Side-chain swaps in an antibody Fv designed against a DUF982 domain-containing protein

Target, a DUF982 domain-containing protein or one domain of it: MPNTAAKLEPVVSTLAFFPLASRRDMVRGAAVTLDRLQGNDATIYWRATCRQLGAELLDLGCPEDVMRGEIMNFQDAVQMELMWLHRNEEARG

Starting Fv: VH: QVQLVQSGAEVKKPGASVKVSCKASGYTFTDYYMHWVRQAPGQGLEWMGYIAPGSGNAKYNEKFRGKATMTSDTSASTAYMELSSLRSDDTAVYYCARALDFDMNFLYWGQGTTVTVSS VL: DIVMTQSPSTLSASVGDRVTITCKASQDISDALAWYQQKPGKAPKLLISDATSLQSGVPSRFSGSGSGTEFTLTISSLQPDDFATYFCQQHSFNWATFGQGTKLEIK

In silico complex, binder last:
Amino acid sequence: MPNTAAKLEPVVSTLAFFPLASRRDMVRGAAVTLDRLQGNDATIYWRATCRQLGAELLDLGCPEDVMRGEIMNFQDAVQMELMWLHRNEEARG
Amino acid sequence: QVQLVQSGAEVKKPGASVKVSCKASGYTFTDYYMHWVRQAPGQGLEWMGYIAPGSGNAKYNEKFRGKATMTSDTSASTAYMELSSLRSDDTAVYYCARALDFDMNFLYWGQGTTVTVSS
Amino acid sequence: DIVMTQSPSTLSASVGDRVTITCKASQDISDALAWYQQKPGKAPKLLISDATSLQSGVPSRFSGSGSGTEFTLTISSLQPDDFATYFCQQHSFNWATFGQGTKLEIK
């Protein structure tokens, strides 16, 4: 059973132990989706994804500057994963 | 209150290098990419790339790969762009810029750093 | 490889005129387009984000329209402060490309 007192701690401290950028399922999922989408569709998806994740963090009580740091680190991780995917595509041919 | 202050004008000879700085204040430096944009005399604007200040990861416009190196110092809230093997066609005003939000709408700009490359 | 083409390159107009500047993208960029004003010796100033969103502090005589491949910046009644160079800029996924600019001169 999770500790009820731990749920009273700021959401920020919980998220600091498990950053969005460390969620391999989310990072890879976003990178694969971006790799599949083209131009306009990729732009729409990415803008919606970043805005939605930001709004969800704010709804959980995350301070704005911490939310922005989380989204920034997530964006960076996704871009790195996307570059890795493109490297593998070039190697295949 | 967001402010980007760049280093002063530079005059260099061909073959030299230059390092332009951009000191940020009024926001959490690691929360946003720092972009670099150049403008040659009488010309338009060219996006050069960005750096993620926290990780040090950079993305370059292919035109400037090998020419430009973007770094940052998070303890000083300062981004840097170094230009190597300078040529006369590297003469330009170089701007740092920060976006409005998650998209590349550049709301905040440094005052620009003029780099002049001449013999 | 998105190319942004502005027209006209130079525009002469008088105070009070309605002015329209056009920007064409080489492919569909949805509304991922910004407009900037630049005066000599100064950094660009963001006027319009995401094709139509007027930035805080920008006079309401400025407006942006369009989506997809064709975009316009309109100044409804030109003021002396509006003589400058104007740039469009696309920001489709993780890249930025500027148009060549439109110089707006006093007639």
């Amino acid at each position: 059973m999770p500790n009820t007192a731990a749920k009273l701690e700021p959401v920020v401290s919980t998220l600091a132990f498990f950053p969005l950028a460390s969620r391999r399922d989310m990072v890879r999922g976003a990178a694969v989706t971006l790799d599949r989408l083209q131009g306009n569709d990729a732009t729409i998806y990415w803008r919606a994804t970043c805005r939605q994740l930001g709004a969800e963090l704010l709804d959980l009580g995350c301070p704005e500057d911490v939310m922005r740091g989380e989204i920034m680190n997530f964006q960076d991780a996704v871009q790195m994963e996307l570059m890795w995917l493109h490297r593998n595509e070039e190697a295949r041919g | 209150q967001v402010q980007l202050v760049q280093s002063g004008a530079e005059v260099k000879k061909p073959g030299a290098s230059v390092k332009v700085s951009c000191k940020a204040s009024g926001y959490t430096f690691t929360d946003y990419y720092m972009h670099w944009v150049r403008q040659a005399p009488g010309q338009g604007l060219e996006w050069m790339g960005y750096i993620a200040p926290g990780s040090g990861n950079a993305k370059y416009n292919e035109k400037f790969r090998g020419k430009a190196t973007m770094t940052s110092d998070t303890s000083a809230s300062t981004a840097y762009m170094e230009l190597s093997s300078l040529r006369s066609d590297d003469t330009a005003v170089y701007y740092c810029a920060r976006a409005l939000d998650f998209d590349m709408n550049f709301l905040y700009w440094g005052q620009g750093t003029t780099v002049t490359v001449s013999s | 490889d998105i190319v942004m083409t502005q027209s006209p390159s130079t525009l002469s107009a008088s105070v009070g005129d309605r002015v329209t500047i056009t920007c064409k993208a080489s492919q569909d960029i949805s509304d991922a387009l910004a407009w900037y004003q630049q005066k000599p010796g100064k950094a660009p100033k963001l006027l319009i984000s995401d094709a139509t969103s007027l930035q805080s502090g920008v006079p309401s005589r400025f407006s942006g329209s369009g989506s997809g491949t064709e975009f316009t910046l309109t100044i409804s009644s030109l003021q002396p402060d509006d003589f400058a160079t104007y740039f469009c800029q696309q920001h489709s996924f993780n890249w930025a490309t500027f148009g060549q600019g439109t110089k707006l001169e006093i007639k």

The site lay on the target's helices. In the starting model, the heavy chain covered a nonpolar stretch at C50, I71 and M72 and made hydrogen bonds to R68 and D76, while the light chain met L34, N40, W46 and Q79. Binder aspartates formed salt bridges with R47 and R51.

Binder residues carry H: or L: for the heavy or light chain, target residues have no prefix, and numbering is sequential along each chain. All structures and binding outcomes here were predicted by computer, and none was measured. Each design was made from the best one so far, called the parent sequence.

L:D31E lengthened a CDR-L1 aspartate that formed a salt bridge with R47. The thing to know about this swap is that it strengthened the predicted interaction, and it was carried forward. The glutamate only grazed R47, but L:D50 gained a salt bridge with R51, H:Y33 met Q75 and H:F102 met M67. L:S30 lost its hydrogen bond to N40, and L:F93 left L34. The benefit may have come from this wider resettling of the interface.

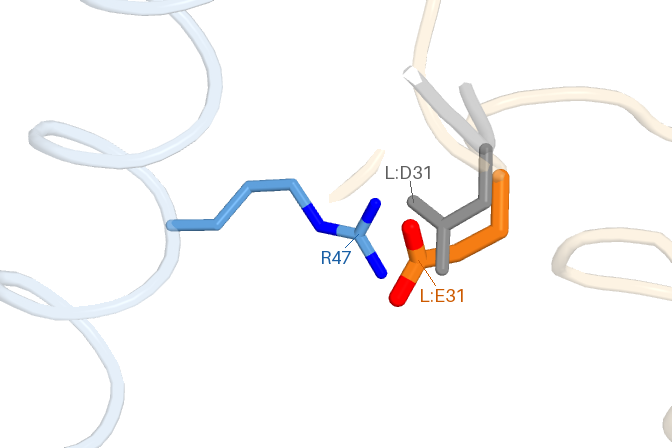
L:D31E is shown with the old side chain in gray, the new one in orange and target R47 in blue. Throughout, dashed lines are the polar contacts of just the one model drawn; only those that persist from model to model count as bonds in the text.

H:A52Y put a large ring in place of a CDR-H2 alanine that lightly touched M72 and D76. With this swap, the binder ended up binding far worse in the model. The tyrosine lay against M72, N73 and D76 and hydrogen-bonded to N73, but H:D31 came away from R68 and H:D101 lost its salt bridge with R51. The ring was probably too bulky to fit without displacing other loops.

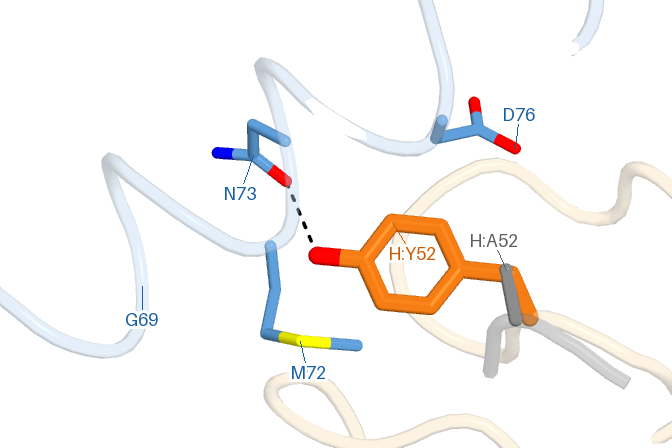
H:A52Y is shown with target G69, M72, N73 and D76.

H:F102Y added a hydroxyl to the CDR-H3 ring that rested on C50, R51, M67 and I71. Introducing it lowered the predicted affinity. The tyrosine kept all those partners except M67, while L:S92 lost T43 and L:F93 shifted its packing. These scattered changes offered no clear cause.

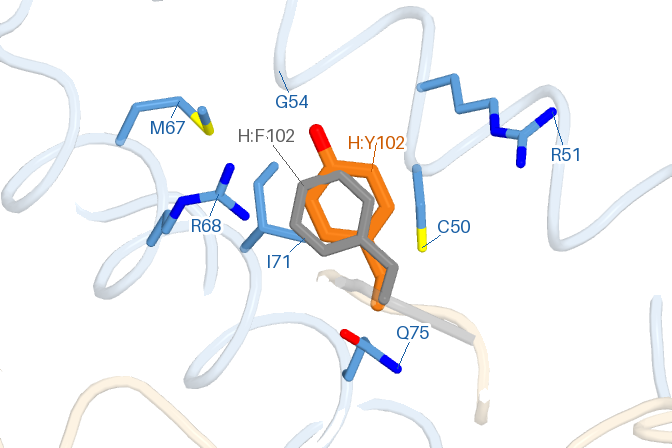
H:F102Y is shown among target residues including C50, R51, M67 and I71.

H:D31N removed the charge from a CDR-H1 aspartate that leaned on R68 and sat close to D65. The variant was predicted to bind more strongly than the parent sequence, and took its place. The asparagine stayed on R68 and hydrogen-bonded to both the side chain and the backbone of D65. An amide is about the size of a carboxylate but can donate hydrogen bonds, so the swap probably turned a repulsion into an attraction.

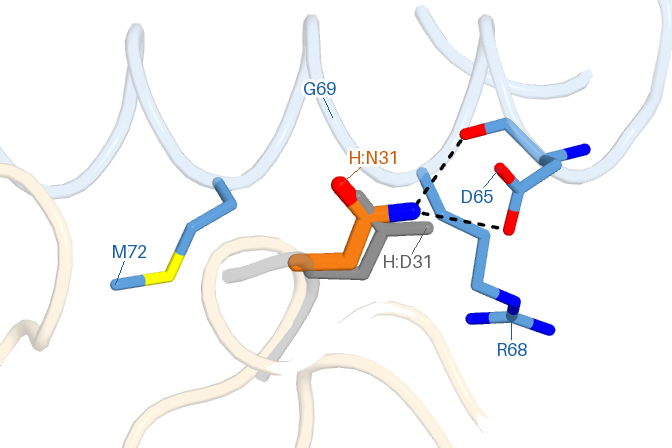
H:D31N is shown with target D65, R68, G69 and M72.

H:Y32L replaced a CDR-H1 tyrosine that both packed against R68 and hydrogen-bonded to it. Were it adopted, the target would be expected to be held more weakly. Leucine still touched R68 but could not make the hydrogen bond, and the backbone of L:F93 lost its bond to T43. A flat ring with a polar tip likely suited the arginine better than a branched hydrocarbon did.

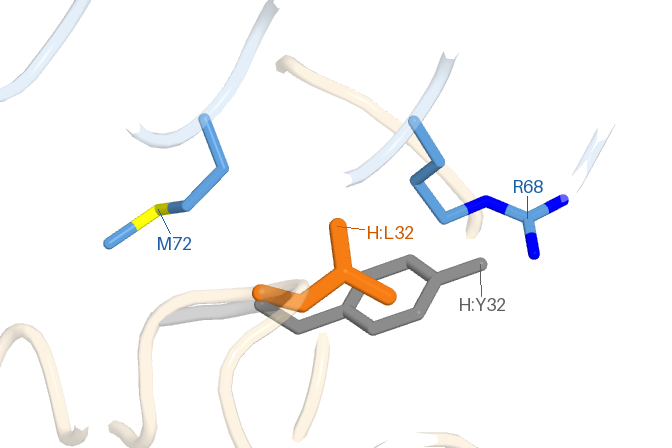
H:Y32L is shown with target R68 and M72.

L:S92R placed a long, positive side chain where a CDR-L3 serine sat against T43. The point to note is that it weakened the modelled interaction. The arginine hardly reached G39 or T43, H:D103 lost its packing on R47 and its salt bridge with R51, and L:D28 left N40. Its bulk, or its charge near an already positive patch, may have unsettled those contacts.

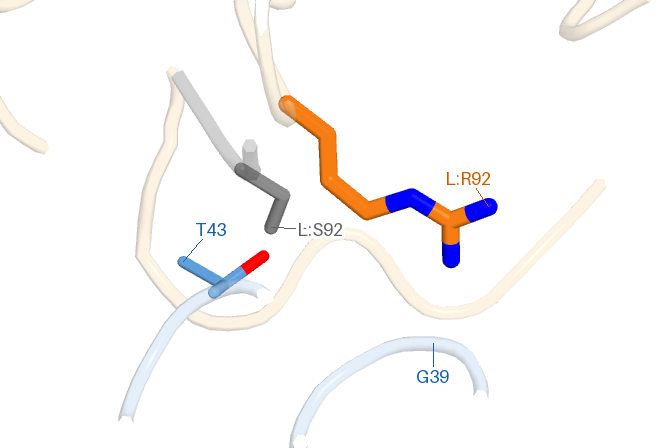
L:S92R is shown with target G39 and T43.

H:F102W enlarged the CDR-H3 ring, which in this parent sequence lay on C50, R51 and I71. As for predicted binding, the design ended up about where the parent sequence stood, and the swap was not kept. Tryptophan met the same residues, and L:S92 gained a hydrogen bond to T43. The extra ring surface apparently added little.

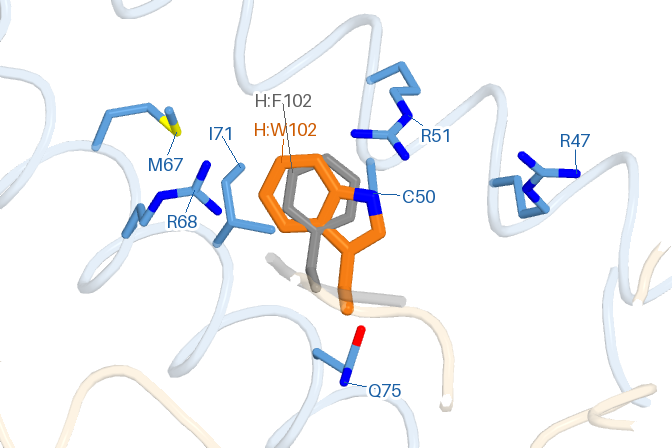
H:F102W is shown among target residues including C50, R51 and I71.

L:A32F put an aromatic ring at a CDR-L1 alanine that only brushed R47. Introducing it raised the computed affinity, and it joined L:D31E+H:D31N in the parent sequence. The phenylalanine packed against N40, T43, I44 and R47, probably filling space that alanine had left open. Nearby, the L:D28 backbone bonded to N40 and L:S30 settled against it, although H:D103 lost its salt bridge with R51 and L:F93 its backbone bond to T43.

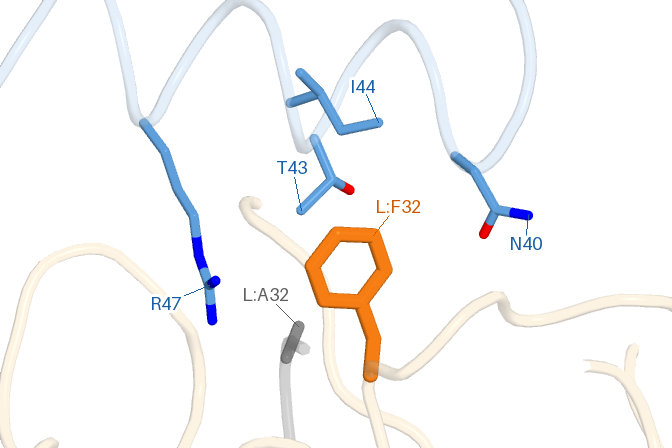
L:A32F is shown with target N40, T43, I44 and R47.

H:T30V exchanged a hydroxyl for a methyl on a CDR-H1 threonine in marginal contact with M72. The variant was predicted to bind about as strongly as the parent sequence, which was retained. Valine was just as peripheral, so the polarity here seemed to matter little.

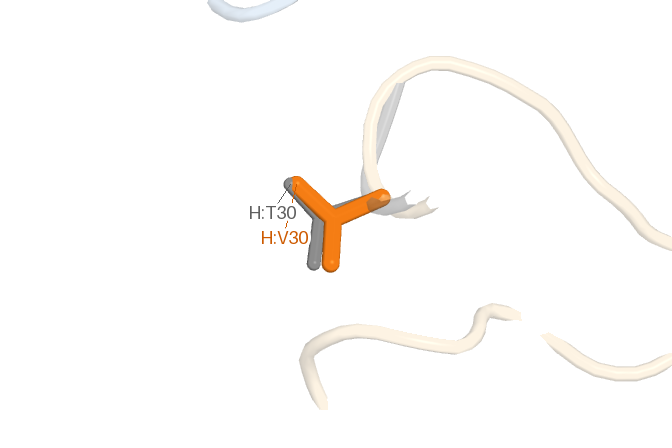
H:T30V is shown with no target residue close enough to be drawn.

H:F102Y was tried on the updated parent sequence, where the phenylalanine touched C50, R51, R68 and I71. Had it been adopted, the target would have been held about equally tightly, according to the model. Tyrosine packed on C50, R51 and I71 and hydrogen-bonded to R68. That bond may have offset a cost of placing the hydroxyl here, which would fit the poorer result earlier, when it was absent.

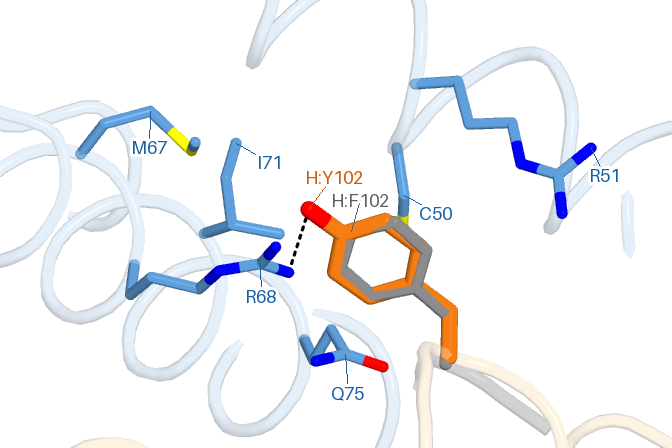
H:F102Y is shown among target residues including C50, R51, R68 and I71.

H:N105W replaced a CDR-H3 asparagine that skimmed R47. What mattered about this swap was that it left the predicted interaction much as it was, and it was set aside. Tryptophan also only skimmed R47, though L:F93 regained its backbone bond to T43. The position probably lay too far out for added bulk to help.

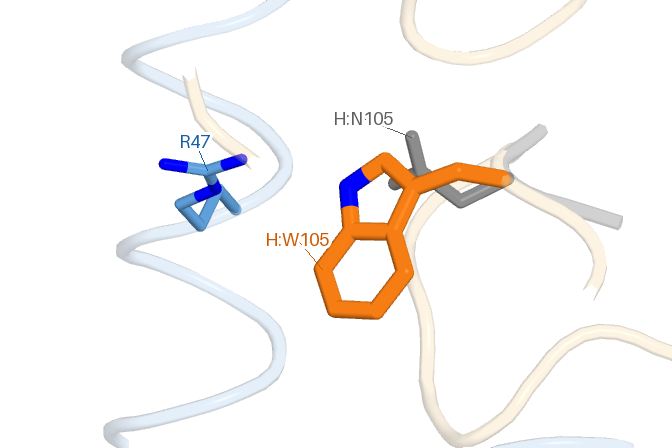
H:N105W is shown with target R47.

H:F102W was also repeated, now replacing a ring in contact with C50, R51, R68 and I71. The binder ended up with about the same predicted binding, and phenylalanine stayed. Tryptophan kept C50, R51 and I71 but not R68, again suggesting that a larger ring had nothing more to gain.

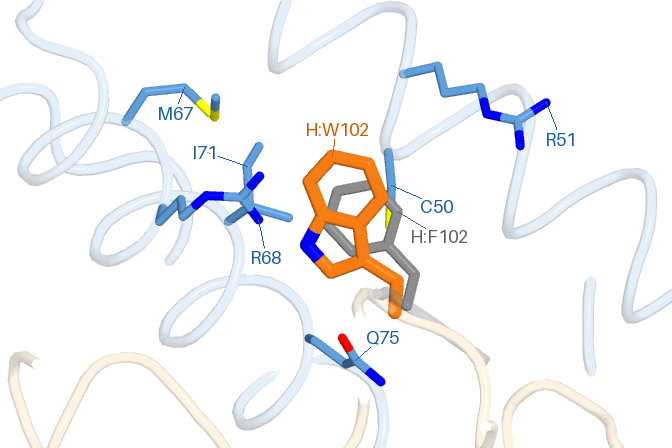
H:F102W is shown among target residues including C50, R51, R68 and I71.

L:F32L put an aliphatic side chain in place of the ring lying across N40, T43, I44 and R47. Introducing it roughly preserved the predicted affinity, and the parent sequence stood. Leucine reached only N40 and T43. Hydrophobic filling beside those residues therefore appeared sufficient, with no need for an aromatic ring.

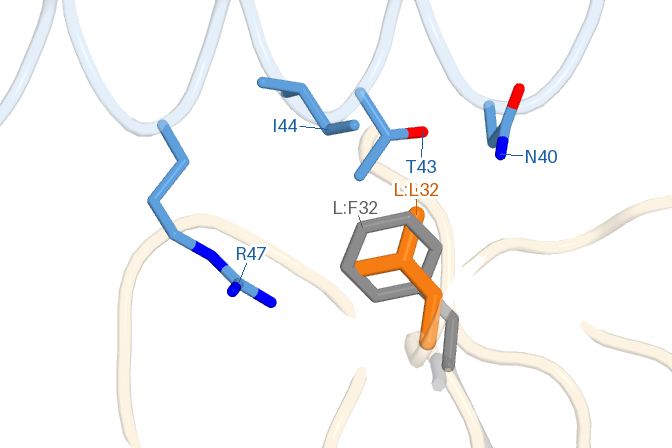
L:F32L is shown with target N40, T43, I44 and R47.

H:F102L removed the CDR-H3 ring from its seat on C50, R51, R68 and I71. This variant was computed to bind about as strongly as the parent sequence and was not carried forward. Leucine packed on C50 alone. The contacts did not explain why losing the rest cost so little, although C50 was the partner common to every residue tried here.

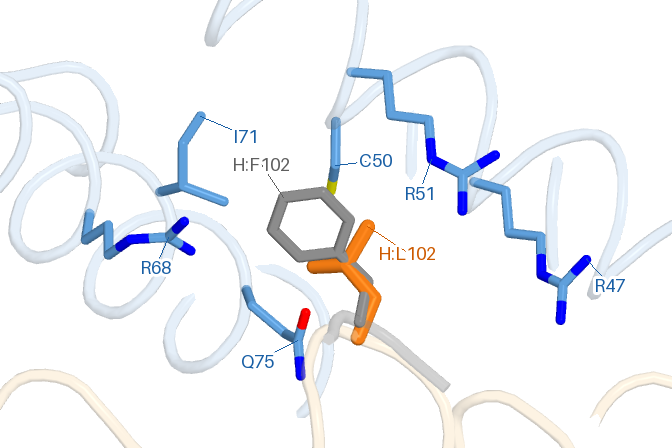
H:F102L is shown among target residues including C50, R51, R68 and I71.

H:N105Y put another aromatic residue at the asparagine on the fringe of R47. Were it adopted, the modelled hold on the target would be about equally tight, so the parent sequence was unchanged. Like tryptophan, tyrosine scarcely touched R47, and the L:F93 backbone bond to T43 returned. This too suggested a position with little part in the interface.

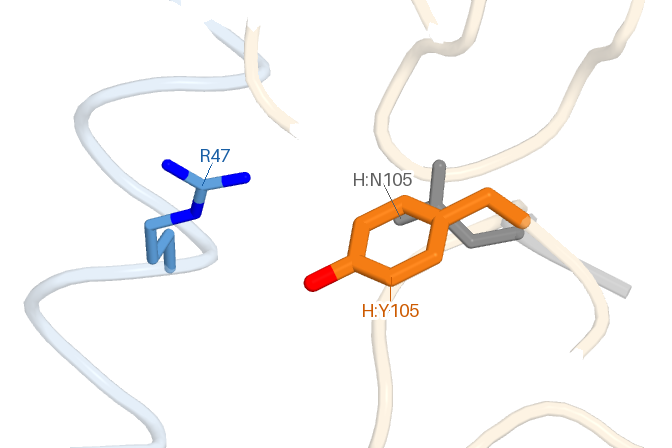
H:N105Y is shown with target R47.

H:A58T enlarged a CDR-H2 alanine in faint contact with M83. The upshot was that it left the predicted interaction essentially alone, and alanine was kept. Threonine made no lasting contact with the target, presumably because it sat at the rim of the site.

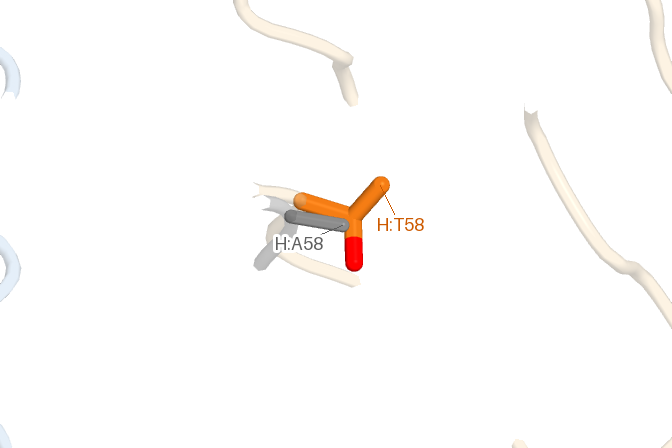
H:A58T is shown with no target residue near enough to be drawn.

H:Y33W widened a CDR-H1 ring that rested on M72 and Q75. As for this design, it ended up binding far worse in the prediction. Tryptophan kept both partners and added Q79, so the contacts did not account for the drop. Its shape may have fitted poorly against the helix.

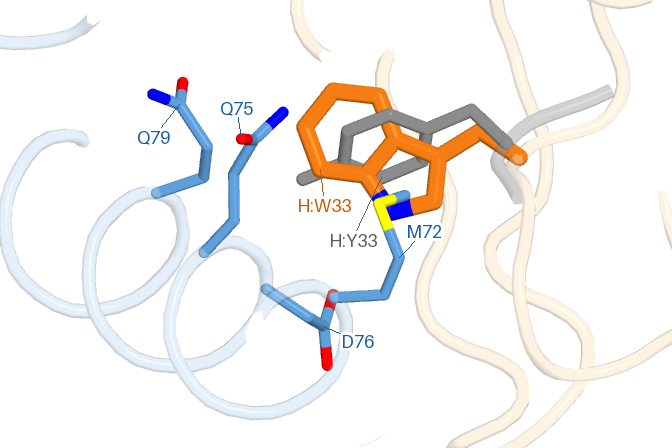
H:Y33W is shown with target M72, Q75, D76 and Q79.

The best design overall was L:D31E+H:D31N+L:A32F, which was predicted to bind far better than the start, with a confidently modelled interface.

Its sequence: VH: QVQLVQSGAEVKKPGASVKVSCKASGYTFTNYYMHWVRQAPGQGLEWMGYIAPGSGNAKYNEKFRGKATMTSDTSASTAYMELSSLRSDDTAVYYCARALDFDMNFLYWGQGTTVTVSS VL: DIVMTQSPSTLSASVGDRVTITCKASQDISEFLAWYQQKPGKAPKLLISDATSLQSGVPSRFSGSGSGTEFTLTISSLQPDDFATYFCQQHSFNWATFGQGTKLEIK

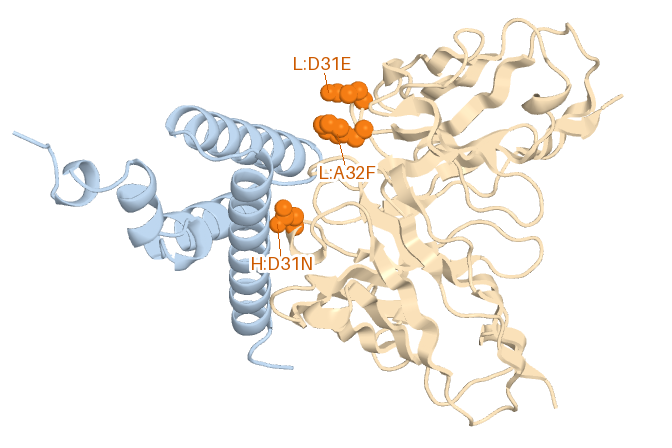
The whole final complex is shown with the target in pale blue, the binder in pale orange and the side chains of L:D31E+H:D31N+L:A32F as orange spheres.

Taken together, the predictions favored a neutral hydrogen-bond donor at H:31, facing D65, and a sizeable hydrophobic residue at L:32, where phenylalanine or leucine covered N40 and T43. They preferred glutamate to aspartate at L:31, perhaps for indirect reasons. They also favored keeping tyrosine at H:32 against R68 and at H:33 against M72 and Q75. At H:102, beside C50, phenylalanine, tryptophan and leucine served about equally, while tyrosine depended on the surrounding sequence. The best design also paired H:D103 and L:D50 with R47, hydrogen-bonded H:S55 and H:N57 to D76, and packed L:F93 on L34, A42 and W46, though none of these positions was varied.

The swaps to avoid, by these predictions, were above all tyrosine at the small H:A52 and tryptophan at H:33, followed by leucine at H:32 and arginine at L:92. The changes tried at the outlying H:30, H:58 and H:105 made little predicted difference.